A leucine on a helix of the target, a DUF910 family protein, lay among three heavy-chain side chains of the starting antibody Fv. Every structure and binding outcome described here came from prediction, and none from measurement.

Target sequence: MKNFYDVQQLLKRFGHFLYMGDRMLDMEMMETEIKELYLSGLITKEEMHEALLVIRNEMVQEKKKRMKSRGLK

Starting Fv: VH: QVQLVQSGAEVKKPGASVKVSCKASGYTPTIAETHWVRQAPGQGLEWMGRIKLRNGETKYAPRLQDRVTMTRDTSTSTVYMELSSLRSEDTAVYYCARLQLEGYIIQAYWGQGTTVTVSS VL: DVVMTQSPLSLPVTLGQPASISCKSSQSLVHSDSDTFVNWFQQRPGQSPRRLIYEVSKRDSGVPDRFSGSGSGTDFTLKISRVEAEDVGVYYCMQLVQGPLTFGQGTRLEIK

Predicted complex (target, then binder):
């Protein structure tokens, strides 16, 4: 797991559709789905940790973008 | 601590249906799933299927998929397994096993088993 | 369906001696790069099953370190370094990689 695209491809491999129209909600659902894959024994604990780190970093970047744009609302 | 309490023993005739419940007491996290496994007398374990707690999504063993239905009631923390068109070969002890993620640790809890006897 | 074949089906062991149980899958169980999702369960007489090993080789919480798992591809092994009286029971392997989850037939471990 190197980047956000890799996590998306992992979830897609298990038939997950993550398009809800809000990027933060999509990423929250991605975390849940990654944890469920681990619980179901479909990914390792290490794969789960790596994916969660990538998602959480992406969420931090999204939060920064939203805080910056809040001043224009 | 989570405890799983299953419904009591059942005696059924061929062709009938049985519905076994599995109630969880204690903390019920969102990231959880319940598996059903049965064991015929003197035989090994057979996986029947699982249901995800969050969304009710199911996956069934192909041998049973035409006859098994799993549902959950999140308000009572109860999972149900219904097996229809019963045959004598369905005589078994039926176990629920709940897997849940507590932090990053998978915890597994087993019910006490429910004996289902199918006899003519 | 992936068939899991255990051997031996009956394993009498002298107390304090090692025991080894083999489990072979009908299909390769390598997931992703290297990891395989094979679990081992213990069922003591009259009890519900208990998970011992997950992800081929990782011990579950509270499982003694005399239990170890190994393997890859189609061949998996559970080892008990020194069998104790409490180890009597039936041991099952299970795969989580493809299709329906499937168990091996079980290996009955007995003290001779």
């Amino acid at each position: 797991m190197k980047n956000f695209y890799d996590v998306q491809q992992l979830l897609k491999r298990f038939g997950h559709f993550l398009y809800m129209g809000d990027r933060m909600l999509d990423m929250e659902m991605m975390e849940t789905e990654i944890k469920e894959l681990y619980l179901s024994g479909l990914i390792t604990k290490e794969e789960m940790h790596e994916a969660l780190l990538v998602i959480r970093n992406e969420m931090v970047q999204e939060k920064k973008k939203r805080m910056k744009s809040r001043g224009l609302k | 601590q989570v405890q799983l309490v299953q419904s009591g023993a059942e005696v059924k005739k061929p062709g009938a249906s049985v519905k076994v419940s599995c109630k969880a007491s204690g903390y019920t996290p969102t990231i959880a799933e319940t598996h059903w496994v049965r064991q015929a007398p003197g035989q090994g374990l057979e996986w029947m299927g699982r249901i995800k707690l969050r969304n009710g999504e199911t996956k069934y063993a192909p041998r049973l998929q035409d006859r098994v239905t799993m549902t959950r009631d999140t308000s009572t923390s109860t999972v149900y397994m219904e097996l229809s068109s019963l045959r004598s070969e369905d005589t078994a002890v039926y176990y629920c096993a709940r897997l849940q993620l507590e932090g990053y640790i998978i915890q597994a809890y087993w019910g006490q088993g429910t004996t289902v006897t199918v006899s003519s | 369906d992936v068939v899991m074949t255990q051997s031996p089906l009956s394993l009498p062991v002298t107390l304090g001696q090692p025991a080894s149980i083999s489990c072979k899958s009908s299909q390769s169980l390598v997931h992703s790069d290297s990891d395989t999702f094979v679990n081992w369960f213990q069922q003591r007489p009259g009890q519900s099953p208990r998970r011992l090993i997950y992800e081929v080789s990782k011990r579950d919480s509270g499982v003694p370190d005399r239990f170890s798992g190994s393997g890859s591809g189609t061949d998996f092994t559970l080892k008990i370094s020194r069998v104790e009286a409490e180890d009597v029971g039936v041991y099952y392997c299970m795969q989580l990689v493809q299709g329906p989850l499937t168990f091996g037939q079980g290996t009955r471990l007995e003290i001779k």

Binder residues carry the prefix H: or L: for the heavy or light chain, target residues carry none, and numbering is sequential along each chain. The leucine, L39, met H:E33, H:L99 and H:I106. Nearby, H:R54 formed a salt bridge with E36, while the light chain's CDR-L1 covered the target loop from G41 to T44. Each design was made from the best so far, the incumbent, and compared with it.

The first design combined H:E33N, H:I106F and L:F37S. H:E33 had lain against L39 and hydrogen-bonded to S40, H:I106 had touched Y38 and L39, and L:F37 had covered G41 to T44. The result was far inferior by the score, and the binder could not be placed reliably. Disturbed packing around L39 was a plausible cause, though no single substitution could be blamed.

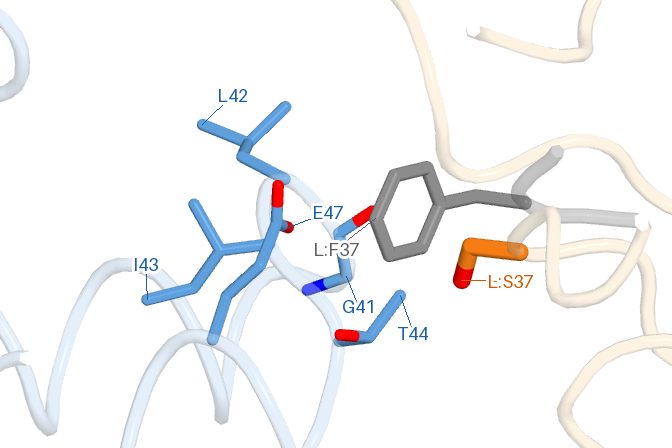
L:F37S overlaid on the earlier pose near G41 to T44, with the old side chain gray, the new one orange and target residues blue. In every panel, a dashed line is a polar contact in that particular model; the text counts only contacts that most of the models share.

The second design carried H:I106L, L:F37M and L:E55D. The first two positions had contacted Y38, L39 and the loop, whereas L:E55 had only grazed Y38, T44 and K45. Computed binding fell sharply, again without a dependable pose. Each substitution preserved hydrophobicity or charge, which suggested that shape or reach also mattered.

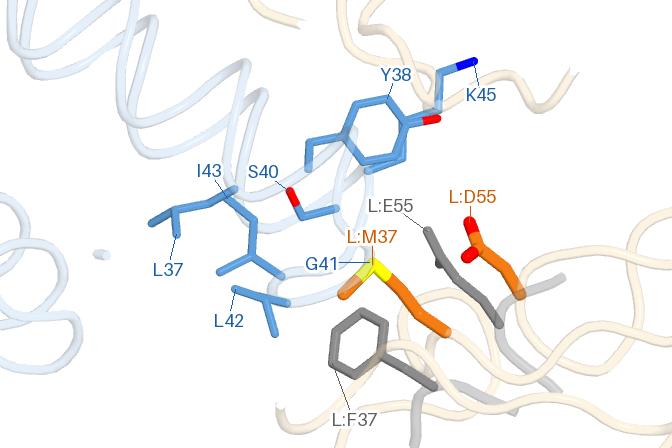
L:F37M and L:E55D overlaid on the earlier pose near Y38, G41, L42 and K45.

H:I31E changed a CDR-H1 isoleucine that had rested on T32, K35 and E36. It came out behind in the prediction. The glutamate lay against K35 and L39 without forming a salt bridge, and although H:T30 and H:L101 gained contacts, H:E33 lost its hydrogen bond to S40. A carboxylate may have been unwelcome so near the acidic E36.

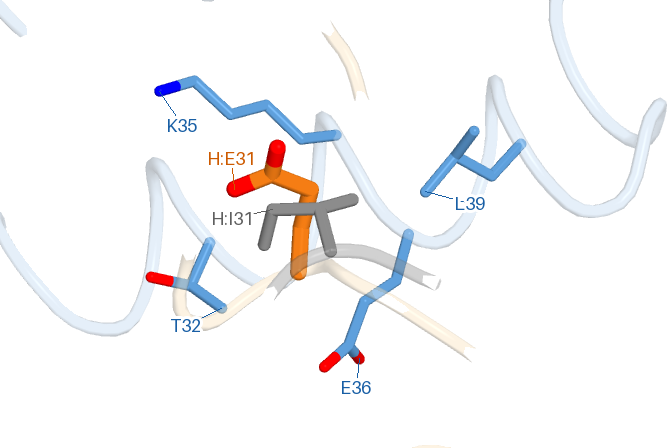
H:I31E with T32, K35, E36 and L39.

L:D33N altered a CDR-L1 aspartate that had no consistent partner on the target. The modelled interaction got stronger, and this design became the incumbent. The asparagine hydrogen-bonded to E47. An amide can donate a hydrogen bond to a carboxylate that would repel aspartate, which probably explained the gain.

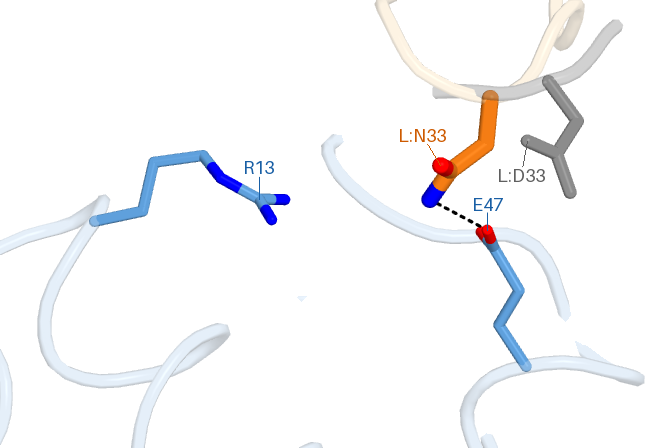
L:D33N with R13 and E47.

Next came H:I31L, H:L99G and L:L96E. H:I31 had touched T32 and K35, H:L99 had pressed on L39, and L:L96 had just reached S40. The predicted loss was large, and no trustworthy pose emerged. Removing a side chain from beside L39 may have contributed, but the effects could not be separated.

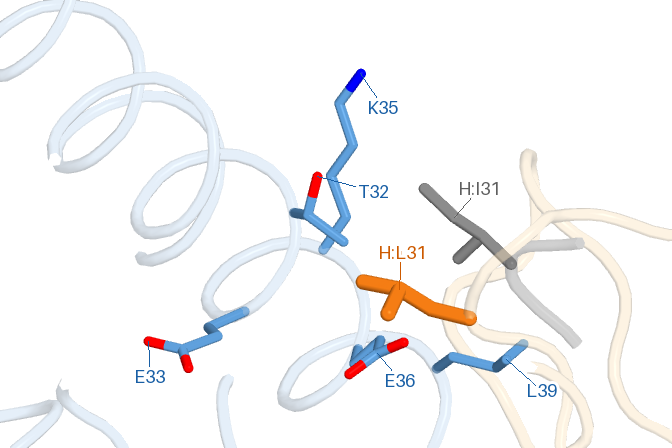
H:I31L overlaid on the earlier pose near T32, K35 and E36.

H:E33F put an aromatic ring in place of the glutamate that touched L39 and hydrogen-bonded to S40. This design fell far behind in the prediction. The ring still met both residues but could form no such bond, the binder shifted, and H:L99 left L39. In this background, the larger side chain apparently fitted only at the expense of neighbouring packing.

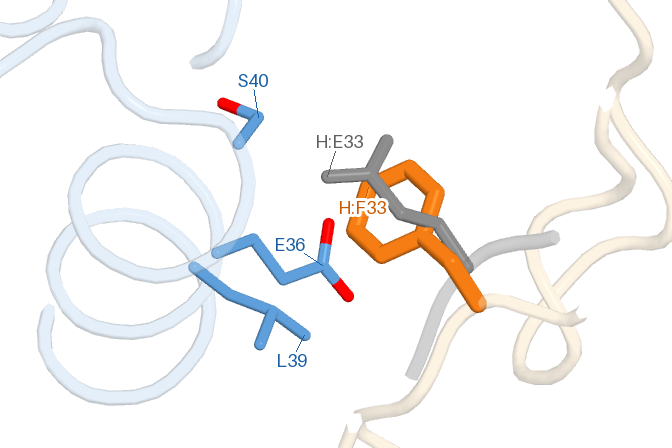
H:E33F with E36, L39 and S40.

H:I105W enlarged a CDR-H3 residue that had merely brushed K45. Computed binding dropped steeply, and the binder's position became uncertain. So slight a contact did not explain the result, although tryptophan might have disturbed the conformation of CDR-H3.

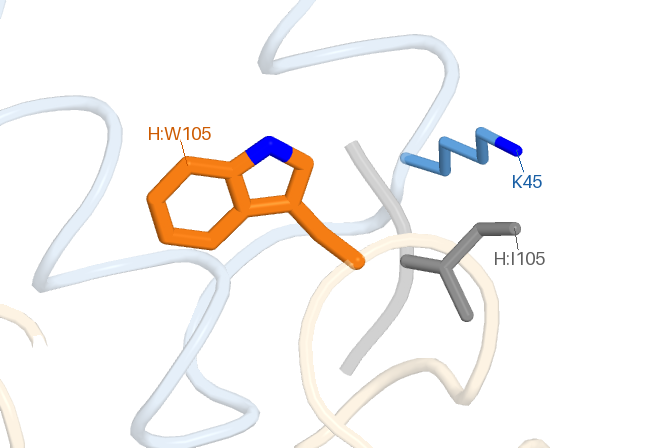
H:I105W overlaid on the earlier pose near K45.

The eighth design joined H:L99K, H:I106N and L:L96Y. Both heavy-chain residues had lain against L39, H:I106 also against Y38, and L:L96 had skimmed S40. The modelled interaction became much weaker, with no credible pose. Lysine and asparagine were probably poor partners for this nonpolar patch, though the added tyrosine could also have interfered.

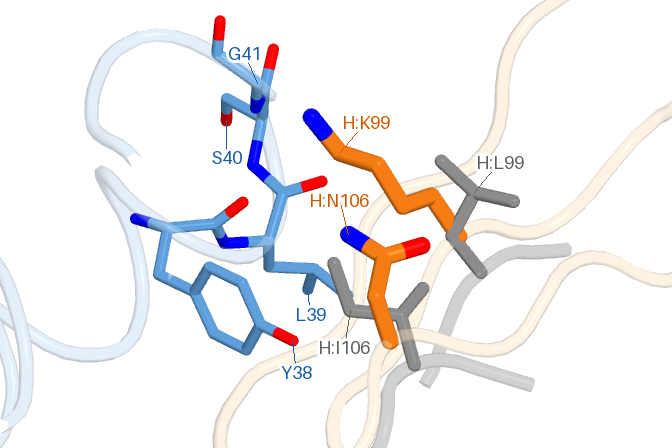
H:L99K and H:I106N overlaid on the earlier pose near Y38, L39 and S40.

H:K52A shortened a CDR-H2 lysine that formed a salt bridge with E36 in the incumbent. The design was inferior by the score. Alanine made no lasting contact, so the cost most likely reflected the missing charge pair.

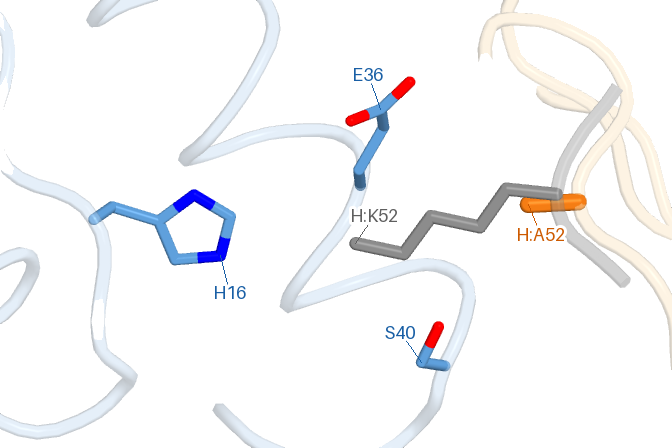
H:K52A with E36 and S40.

L:F37L exchanged the ring lying across G41 to T44 for a smaller, branched side chain. A large predicted loss followed. The leucine gave up the loop and only grazed Y38, while H:Y104 traded its contacts with L52 and R56 for packing against K45 and a hydrogen bond to H49. Hydrophobicity alone seemed insufficient to hold the loop, and the rearrangement apparently did not compensate.

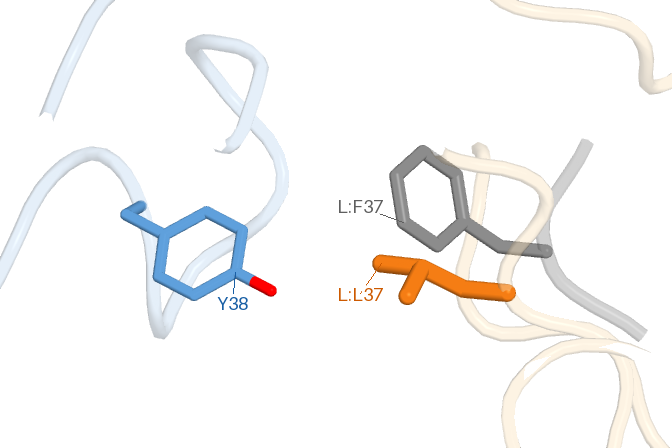
L:F37L with Y38, the old binder overlaid on the new pose.

H:E33R, H:Y104W and L:S32F were then tried together. H:E33 had contacted L39 and S40, and L:S32 had lightly touched R13. H:Y104 had rested on M48, H49 and L52, with a hydrogen bond to R56 and a backbone one to Y38. Computed binding went down a long way. The arginine kept L39 and S40 and paired with E36, and the phenylalanine met R13 and F14, but the tryptophan retained only H49 and L52. H:L99 also left L39, and H:R54 lost its packing against E36. These losses may have outweighed the new contacts.

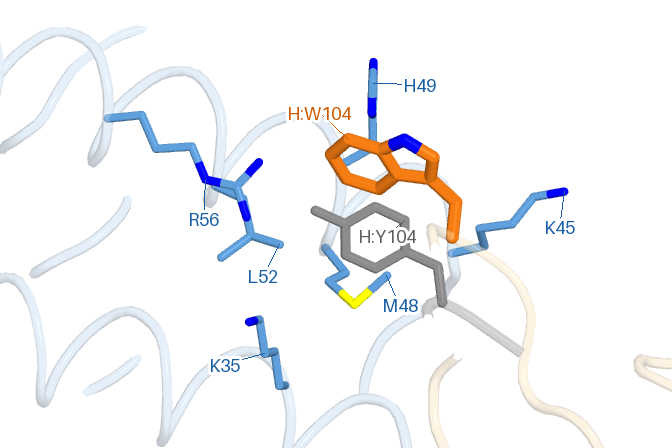
H:Y104W with M48, H49, L52 and R56.

The twelfth design brought together H:E33F, H:Y104D and L:F37N. The outgoing side chains had engaged, respectively, L39 and S40, the surface from M48 to R56, and the loop from G41 to T44. It came out ahead in the prediction, and all three substitutions joined L:D33N in the incumbent. H:F33 lay against E36, L39 and S40. H:D104 contacted K45 and H49, with a backbone hydrogen bond to the former and a hydrogen bond to the latter. L:N37 only brushed Y38, and H:R54 lost its packing against E36.

Aspartate plausibly suited a neighbourhood of lysine and histidine, but its share of the gain was not isolated. H:E33F had been very costly alone, so its effect appeared to depend on its companions. This time, notably, H:L99 stayed on L39.

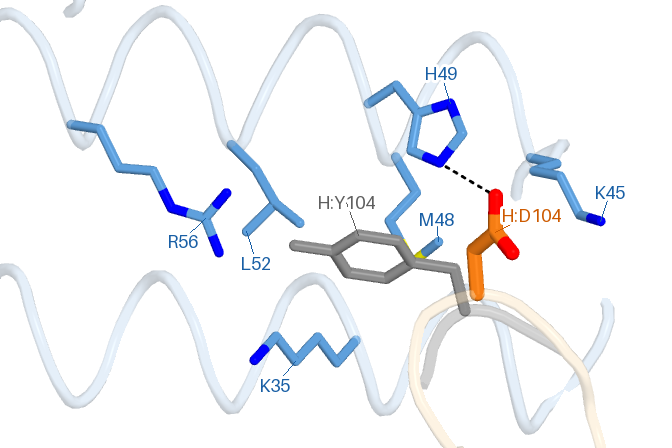
H:Y104D with K45, M48, H49 and R56.

H:R50L, H:L101V and H:D104I followed. H:R50 had grazed S40, H:L101 had leaned on K35 and Y38, and H:D104 had bonded to K45 and H49. The design was far inferior by the score and yielded no reliable pose. Valine's shorter reach, isoleucine's inability to form side-chain hydrogen bonds and the removal of the arginine were all possible causes.

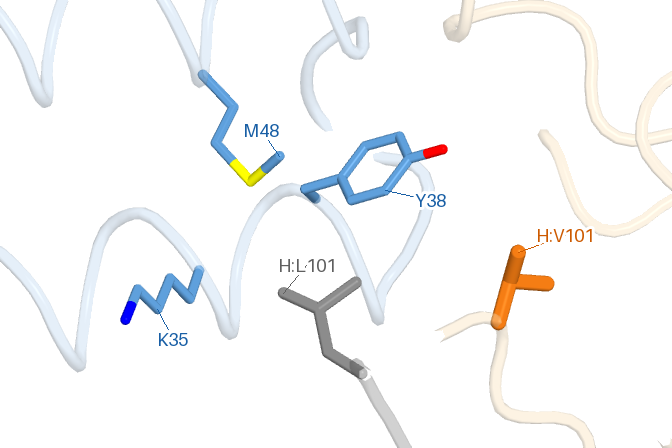
H:L101V overlaid on the earlier pose near K35, Y38 and M48.

Another design introduced H:T28L, L:H31R and L:V97L. H:T28 had no regular contact, L:H31 by then rested on T44, and L:V97 skimmed G41 and L42. Computed binding went up, and all three were carried forward. L:R31 lay along L42 and I43 and hydrogen-bonded to the L42 backbone, while neither leucine changed the contacts at its position. Arginine can pack with its stem while donating to a backbone carbonyl, which offered a plausible explanation, although it was never tested alone.

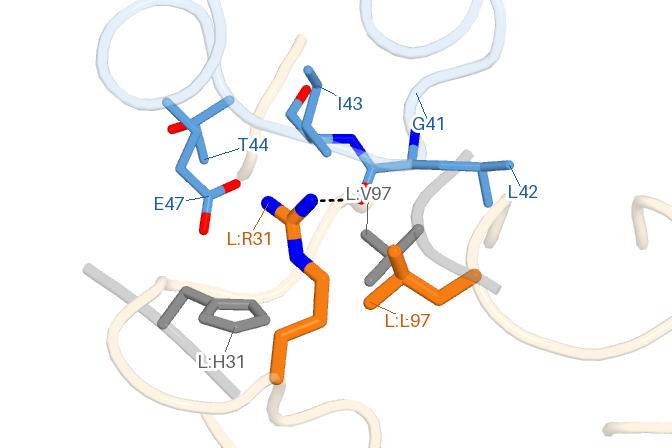
L:H31R and L:V97L with G41 to T44, the old binder overlaid on the new pose.

H:I106N, now on its own, replaced the isoleucine against Y38 and L39 with a polar residue of similar size. The modelled interaction weakened greatly, and no pose could be trusted. Since the designs with phenylalanine or leucine here had also fared badly, albeit with other substitutions present, the position may have depended on isoleucine's shape as well as its hydrophobicity.

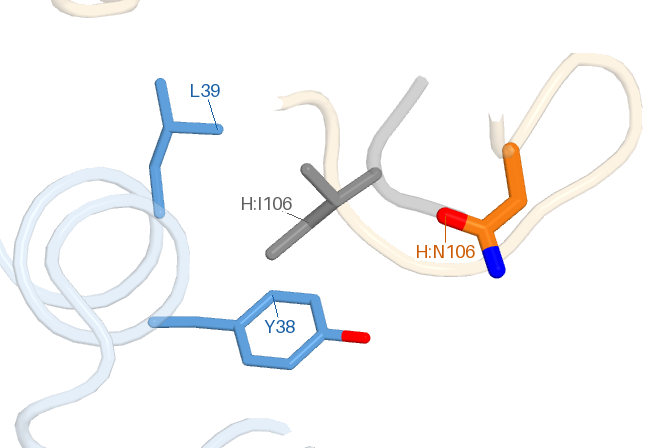
H:I106N overlaid on the earlier pose near Y38 and L39.

The sixteenth design comprised H:F33S, H:R54V and L:R31I. H:F33 had covered E36, L39 and S40, H:R54 had touched T32 and paired with E36, and L:R31 had held L42 and I43. The outcome was a predicted loss. In a shifted pose, the serine only grazed L39, the valine scarcely reached E36, and the isoleucine sat on T44. H:K52 lost E36, H:L99 lost L39, and L:N37 lost a hydrogen bond it had acquired to the G41 backbone. New contacts, including a salt bridge from L:E55 to K45, apparently could not make up the difference.

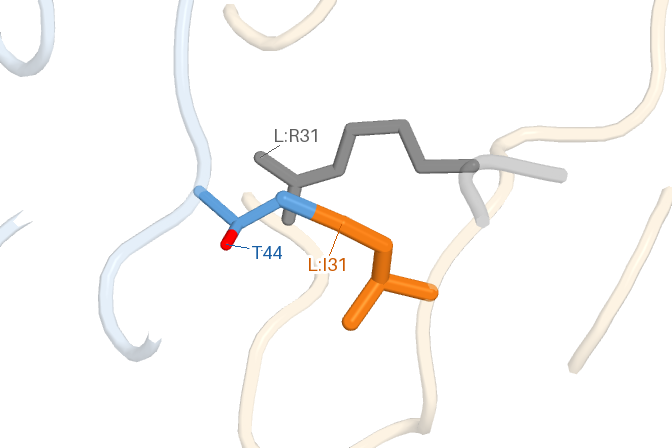
L:R31I with T44, the old binder overlaid on the new pose.

H:L99Y, L:N37S and L:K58S changed residues that had, respectively, pressed on L39, bonded to the G41 backbone and formed a salt bridge with E46. The design came out behind in the prediction. The tyrosine hardly met L39, L:S37 only brushed G41, and L:S58 had no stable partner. The serines were probably too short and the ring poorly fitted, but their separate costs were unknown.

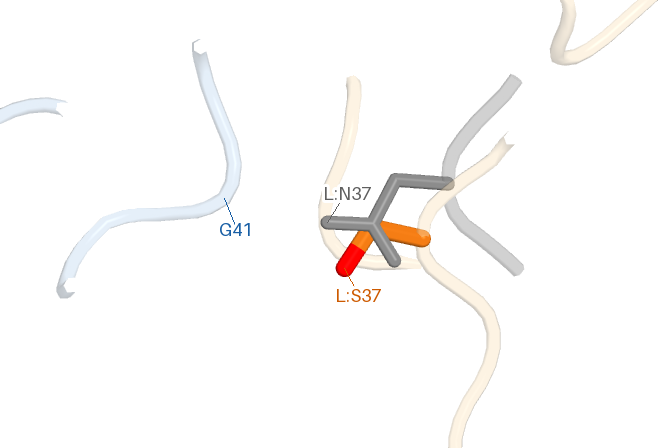
L:N37S with G41.

The fourteenth design therefore remained the best overall, carrying H:T28L, H:E33F, H:Y104D, L:H31R, L:D33N, L:F37N and L:V97L. It was far superior to the start by the score, and its interface was predicted with moderate confidence.

Final Fv: VH: QVQLVQSGAEVKKPGASVKVSCKASGYLPTIAFTHWVRQAPGQGLEWMGRIKLRNGETKYAPRLQDRVTMTRDTSTSTVYMELSSLRSEDTAVYYCARLQLEGDIIQAYWGQGTTVTVSS VL: DVVMTQSPLSLPVTLGQPASISCKSSQSLVRSNSDTNVNWFQQRPGQSPRRLIYEVSKRDSGVPDRFSGSGSGTDFTLKISRVEAEDVGVYYCMQLLQGPLTFGQGTRLEIK

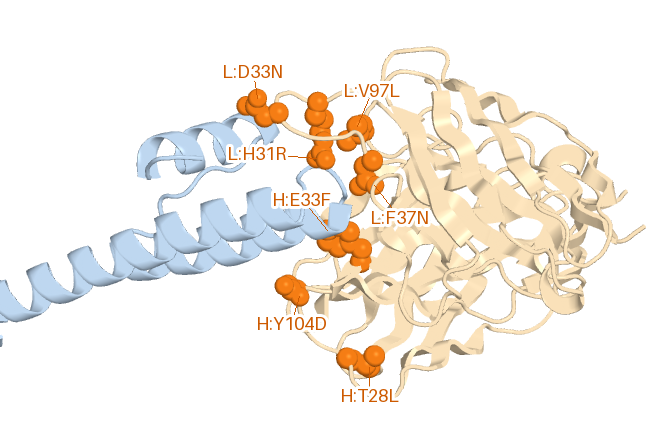
The final complex, with the target pale blue, the binder pale orange and side chains differing from the start as orange spheres.

The predictions favoured a closely fitted nonpolar centre, with H:L99, H:L101 and H:I106 around Y38 and L39, and H:I31 against T32 and K35. Around it they favoured complementary polar groups: positive H:K52 and H:R54 at E36, L:K58 at E46, and a neutral amide at L:33 near E47. The target loop's backbone was met by the hydrogen-bond donors L:R31 and L:N37, and K45 and H49 by the small, acidic H:D104. The aromatic H:F33 over L39 and S40 was favoured only together with H:D104 and L:N37, so these three were best treated as a set.

The changes to avoid, on the evidence of single substitutions, were asparagine at H:106, glutamate at H:31, tryptophan at H:105, leucine at L:37 and removal of the lysine at H:52. More broadly, every design that replaced H:L99 or drew it away from L39 came out behind in the prediction, whatever contacts it gained elsewhere.